User: The target is an archaeal [5-(aminomethyl)furan-3-yl]methyl phosphate kinase: MFVVKFGGSLIDCARDVVSDLADYADRSKQCILLVPGGGIFADMVRNVDARMHLSSDASHWMALLAMEQYGLLLCDGTGASSVRGKPDGNGVFVLLPYHLFCMEDRMEQHSWDVTGDTIAAWIANKYKYNFIKATDVQGIYIKEDVVEEICASKLSGLDTCVDRALPGFLLTNGLTCRVVCGLRAEPIITAIEQDRGGTLIKNC
The starting nanobody, numbered sequentially, is: QVQLVESGGALVQPGGSLRLSCAASGFIYRPGLVRWYRQAPGKEREWVAGMYVSNGRTSYEDSVKGRFTISRDDARNTVYLQMNSLKPEDTAVYYCNVITLYSYWGQGTQVTVSS

Computed backbone of the complex, before any changes:
């Protein structure tokens, strides 16, 4: 069982990649839960917030709805099915998170440092699924190179491709995250089948 | 047909400023990571600065922190390196690097800092 945070920056290849993942999940009897990023939809929310000074509550709910907009794009013609909670069966499922958070969320601290990565980590922890982040780079670059592994404690405070809140969440909950390139399905499939590729963020 | 073209390298006095540009064309995917490297004569090429395009987060080599700034113009598909308070040890060929599905390099632009 896998949660894959599917980065919003992947929009230009997203439906092709999700189609390939759906074919894979069908053949391999895998359950893959995609948690969509916000992408250009969340960028619009950020722009509105900057102009109109939204409350943190309004920003939070609008950001979740932005994730749902991207999520519906991921489903469109790809063989993936949308879900509002824990999936049942094999295939590729795309989480539409708004309803889930309405039913379970008390007013938590909202900030733009806590985005799709941390939401996806929360879902992976809730469902006890393995956690993968698919993004537009090969892994986490520290200076010149992709690192194969990094302790979450060392990652904390660095400016990388992951949310600033993600390392702390992983440490607190005893979770790991594998960061891979999502421009093709293959790095994601390799992470699922072989537990290899990209960068492993360890809970140390 | 992917091309990276650097420009802006020049001879400048210590304490001066330069702005390097890297114009990108022919990419199918948006860049995920943009970087600047430099290579001084007789030395290995070294990383100078990087920026994740998706979230705008930047990082810098310690010797250039506070003096150099990496930025990107989405509309022009161009990466910049603003270099202030230049020192003779900043003399190098500066290379633009772009990460998408593959790693791509420019041809370099010469920066010379001397009296």
Where do they meet?

Reply: Mainly along target loops around V137–E144, D159–R164 and L183–R184, which face the binder's three CDRs and framework residues Y37 and W47. All structures and outcomes here are computed by modelling each variant's interface, not measured. Each round alters the template, the best design so far.

User: In which direction do I99->V and L101->A, in CDR3, push predicted binding?

Reply: Sharply downward, so the template stays. V99 settles against target Y141, which isoleucine only grazed. A101 keeps leucine's backbone hydrogen bond to target Q138 and its contact with L183, but no longer reaches R184. That lost packing may be the cost, though the substitutions come together.

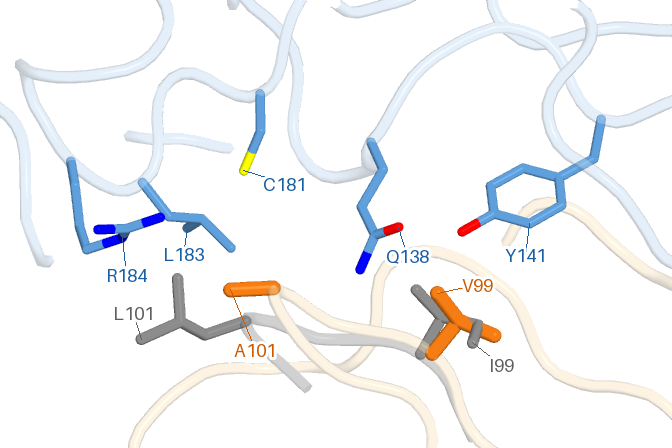
I99->V and L101->A near target Y141, L183 and R184, with old side chains gray, new ones orange and target residues blue. Each close-up shows one of several predicted models, with close polar atoms joined by dashes; only those that persist from model to model count as bonds in the text.

User: What happens when the binder carries L33->W, in CDR1, and L101->W?

Reply: Predicted binding deteriorates badly, and neither is kept. L33 rested on target Y141, and L101 on L183 and R184. The variant has no reliable placement, so contacts cannot show which larger ring is responsible.

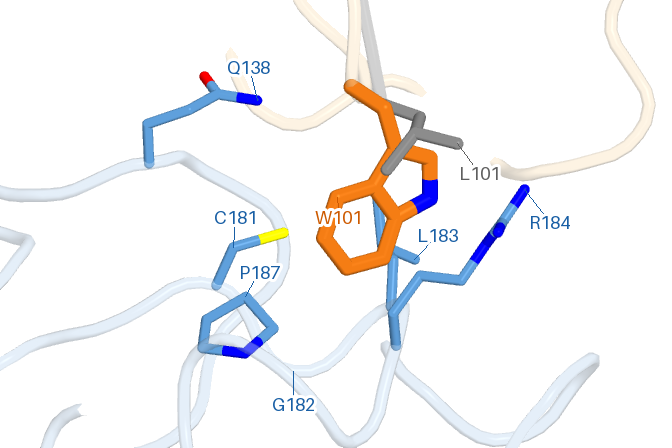
L101->W overlaid near target C181, L183, R184 and P187.

User: Do R35->K, in CDR1, and L101->W raise, lower or preserve binding?

Reply: They raise it in the model, and become the template. K35 retains arginine's hydrogen bond to the target's E144 backbone and adds packing on Y141. W101 extends beyond L183 and R184 to C181 and P187, a largely nonpolar patch that plausibly suits a broad ring. Since W101 is tolerated here, W33 is the likelier problem in the previous round.

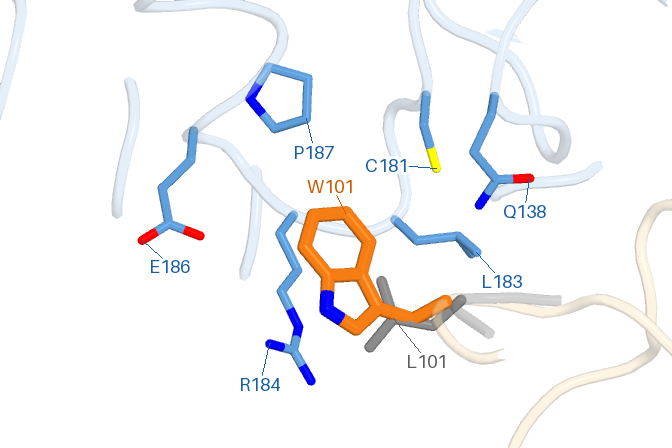
L101->W beside target C181, L183, R184 and P187.

User: Does Y52->F, in CDR2, weaken or strengthen binding?

Reply: It is predicted to weaken it greatly, and is dropped. Y52 lies against target V137, Y141, T160 and C161 and hydrogen-bonds to the Y141 backbone. With phenylalanine the binder docks differently, putting F52 against target S19 and D23. Only a hydroxyl is removed, which suggests that its bond anchors the pose.

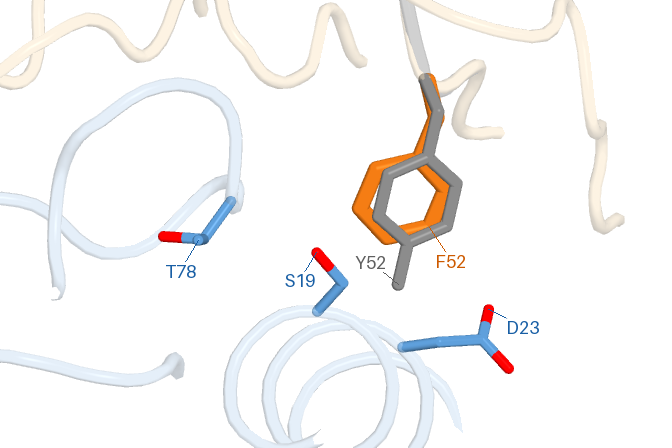
Y52->F overlaid near target S19, D23 and T78.

User: What do G32->L and K35->T, both in CDR1, do to the complex?

Reply: They weaken it severely in the prediction, leaving no dependable pose, so the template holds. G32 skimmed target D136 and V137, where leucine may not fit, while threonine may be too short for lysine's contacts with Y141 and E144. Either could contribute.

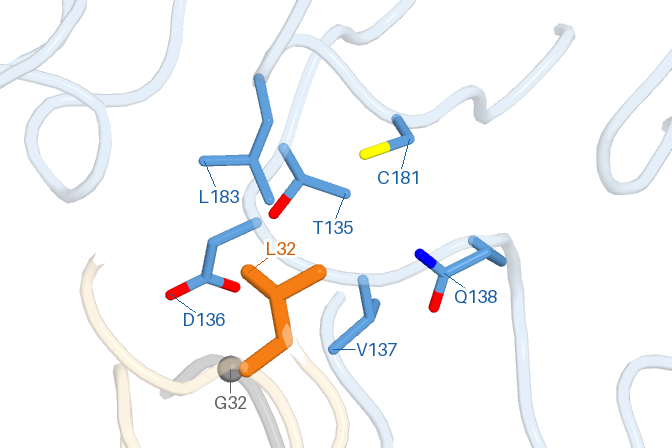
G32->L overlaid near target D136, V137 and Q138.

User: Which way do R57->G, in CDR2, and T100->S, in CDR3, move binding?

Reply: Upward, by the prediction, and both enter the template. R57 packed on target D159 and bonded to the T160 and V162 backbones, but sat near the similarly positive R164. Glycine gives up those bonds, perhaps relieving repulsion in exchange. S100 preserves threonine's backbone bond to target Q138, and binder Y29 shifts from target D12 to L183, gaining a hydrogen bond to R184. Neither substitution can take sole credit.

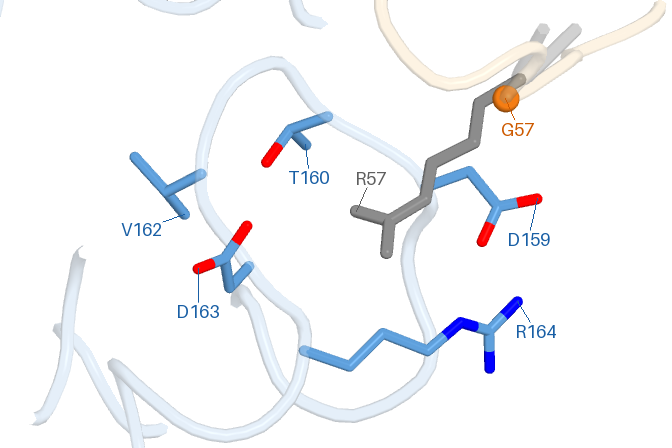
R57->G beside target D159, T160, V162 and R164.

User: What becomes of binding with G57->R and W101->L?

Reply: It probably deteriorates, so G57 and W101 remain. Arginine regains its backbone bonds but again approaches target R164. Leucine loses target C181 and P187 and the backbone bond to Q138, while binder Y29 loses its bond to R184. Repulsion and reduced coverage are both plausible causes.

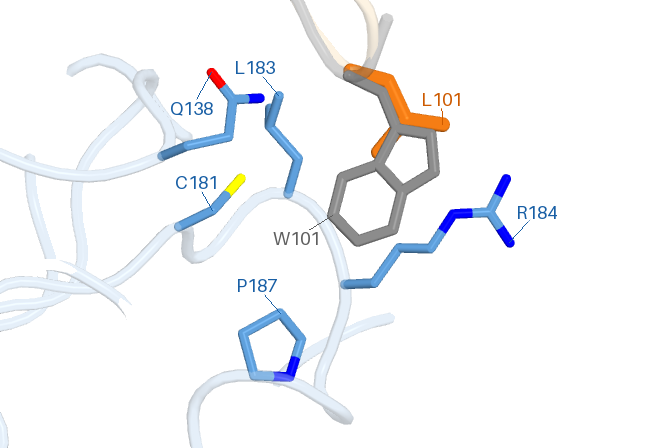
W101->L beside target C181, L183, R184 and P187.

User: Do L33->W and G57->K raise, lower or preserve binding?

Reply: They lower predicted binding steeply and are discarded, with no trustworthy pose. Tryptophan may crowd target Y141, where leucine fits, and lysine may return positive charge near target R164. Both W33 variants fare poorly, though each has a second substitution.

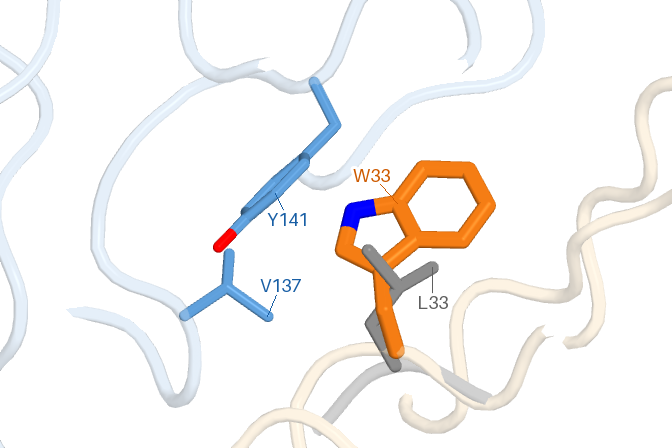
L33->W overlaid near target V137 and Y141.

User: Do Y52->F and S54->T, in CDR2, weaken or strengthen binding?

Reply: Modelled binding weakens greatly, and the template stands. The binder relocates, with F52 again on target S19 and D23. S54 brushed target S9 and D136, whereas T54 brushes G77. Y52->F alone produces such a shift, so this says little about threonine.

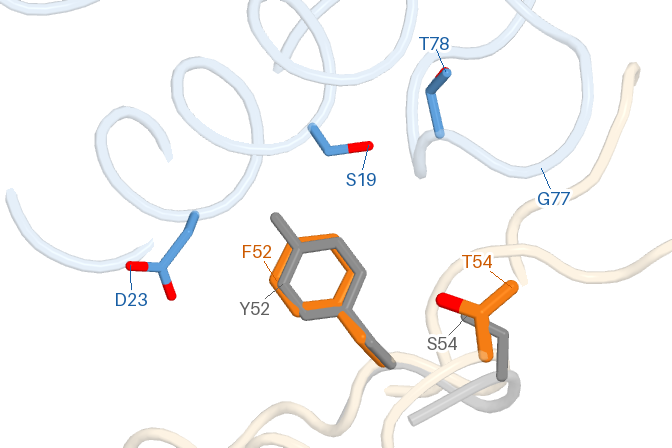
Y52->F and S54->T overlaid near target S19, D23 and G77.

User: What does K35->H do to the strength of the complex?

Reply: It strengthens it in the prediction, and H35 joins the template. Lysine's bond to the target's E144 backbone disappears, and histidine only lightly touches Y141, K143 and E144. These contacts do not explain the gain. A shorter, mostly neutral side chain may simply be easier to bury near target K143.

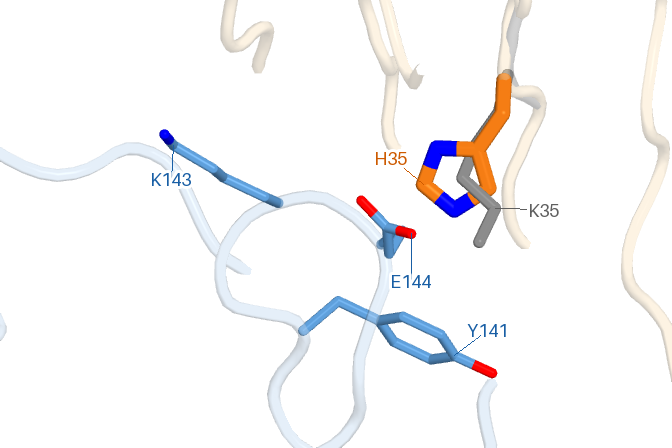
K35->H beside target Y141, K143 and E144.

User: In which direction do Y52->H and N55->S, in CDR2, push binding?

Reply: Far downward in the model, with no settled pose, so neither is kept. Y52 bonded to the target's Y141 backbone and N55 to that of T160. Both replacements are polar but shorter, and may fall short of those partners.

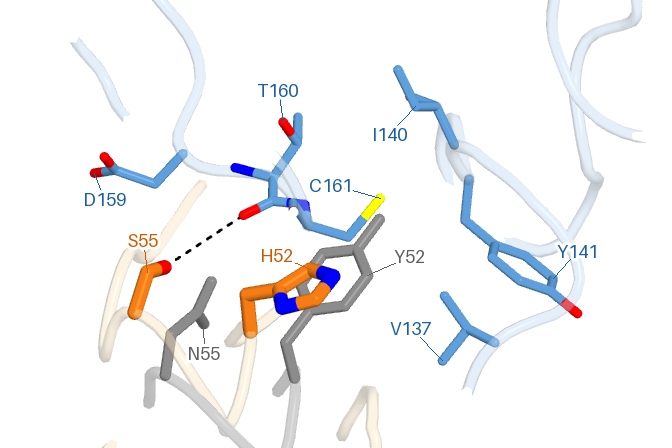
Y52->H and N55->S near target V137, Y141 and T160.

User: What happens to binding with Y52->F and N55->D?

Reply: It is expected to deteriorate badly, and the template is unchanged. No credible pose emerges. Besides the missing hydroxyl, aspartate lacks asparagine's side-chain donor, which may be what the target's T160 backbone needs. Its own effect remains unknown.

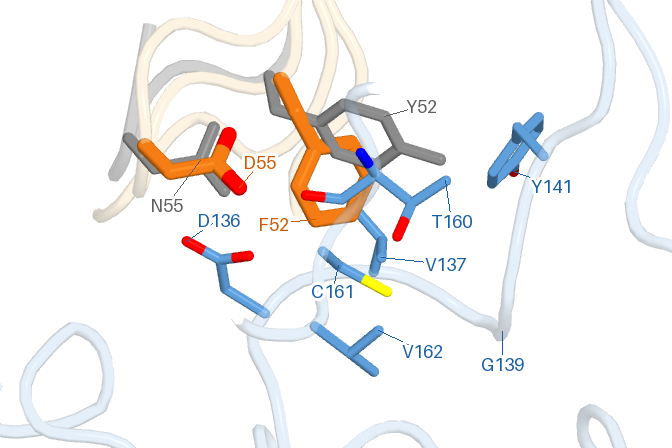
Y52->F and N55->D overlaid near target Y141, T160 and C161.

User: Do Y29->R, in CDR1, and Y52->Q raise, lower or preserve binding?

Reply: They lower it markedly in the prediction and are set aside. Y29 packed on target L183 and bonded to R184, which arginine might repel. Glutamine can hydrogen-bond but lacks Y52's ring for packing on target V137 and C161. Without a reliable pose, both explanations are tentative.

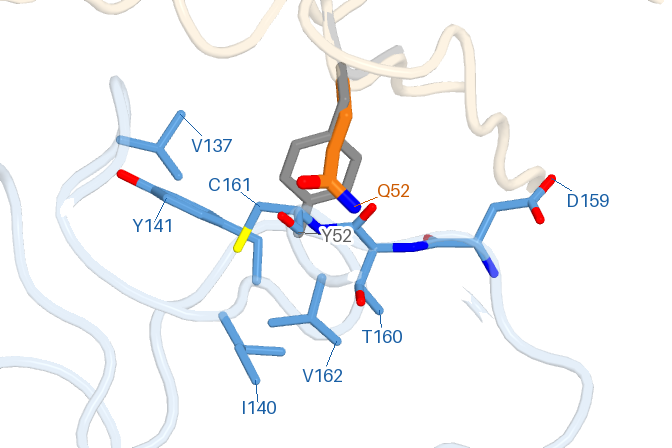
Y52->Q overlaid near target V137, Y141 and C161.

User: Does W101->Q weaken or strengthen binding?

Reply: Predicted binding weakens greatly, so W101 stays. Tryptophan covered target C181, L183, R184 and P187, while glutamine merely grazes Q138, L183 and R184. Binder Y29 also loses its bond to R184. This single substitution supports the inference that the patch wants a large nonpolar surface.

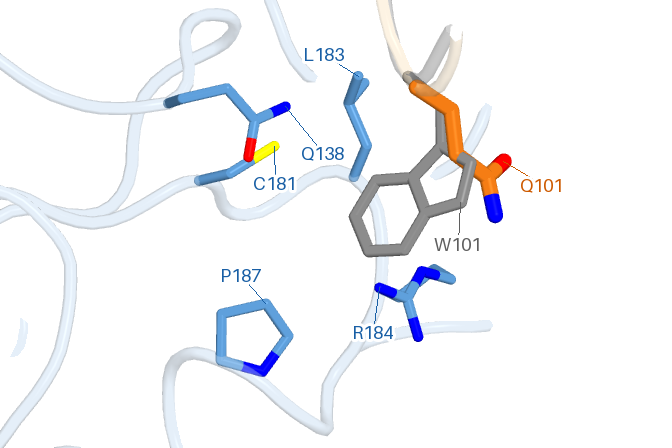
W101->Q beside target C181, L183, R184 and P187.

User: What do L33->F and S100->V do to the complex?

Reply: They weaken it severely in the model, with no dependable placement, and are dropped. Another ring replacing L33 may crowd target Y141. S100 bonded to target Q138 through its backbone, which valine could also do, so any cost there might come from shape or lost polarity.

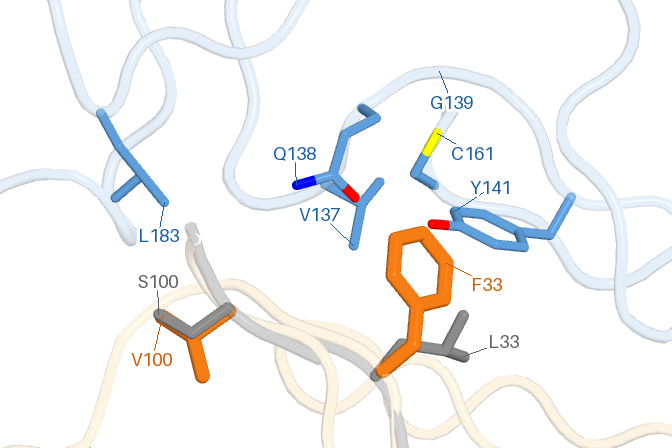
L33->F and S100->V overlaid near target Q138 and Y141.

User: Which design is best overall, and what does this target want?

Reply: The template carrying R35->H, R57->G, T100->S and L101->W, predicted to bind far better than the start, with a confidently modelled interface: QVQLVESGGALVQPGGSLRLSCAASGFIYRPGLVHWYRQAPGKEREWVAGMYVSNGGTSYEDSVKGRFTISRDDARNTVYLQMNSLKPEDTAVYYCNVISWYSYWGQGTQVTVSS

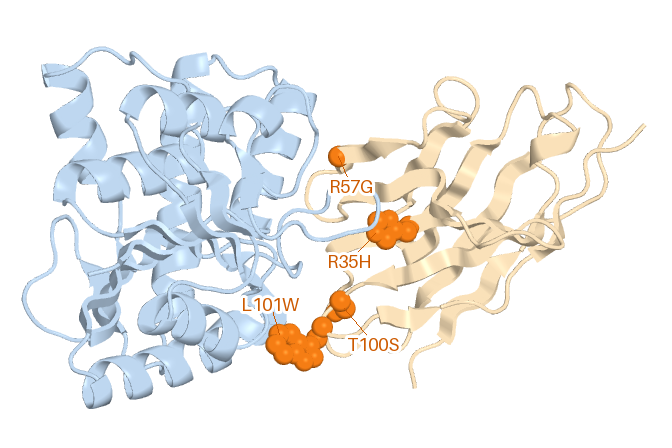
The final complex, with the target pale blue, the binder pale orange and changed side chains as orange spheres.

The predictions favor tyrosine at binder position 52, supplying both a ring and a bond to the target's Y141 backbone, and tryptophan at 101, covering target C181, L183, R184 and P187. They prefer histidine to lysine at 35 and, less certainly, glycine at 57 paired with serine at 100.

Supporting contacts come from binder Y29 on target L183 and R184, L33 and I99 on Y141, N55 on T160, the S100 backbone on Q138, and Y37 and W47 around E144.

The clearest things to avoid are removing Y52's hydroxyl and putting a smaller, polar residue at 101. Aromatic rings at 33, bulk at 32 and positive charge near target R164 also look unfavorable, though that evidence comes only from paired substitutions.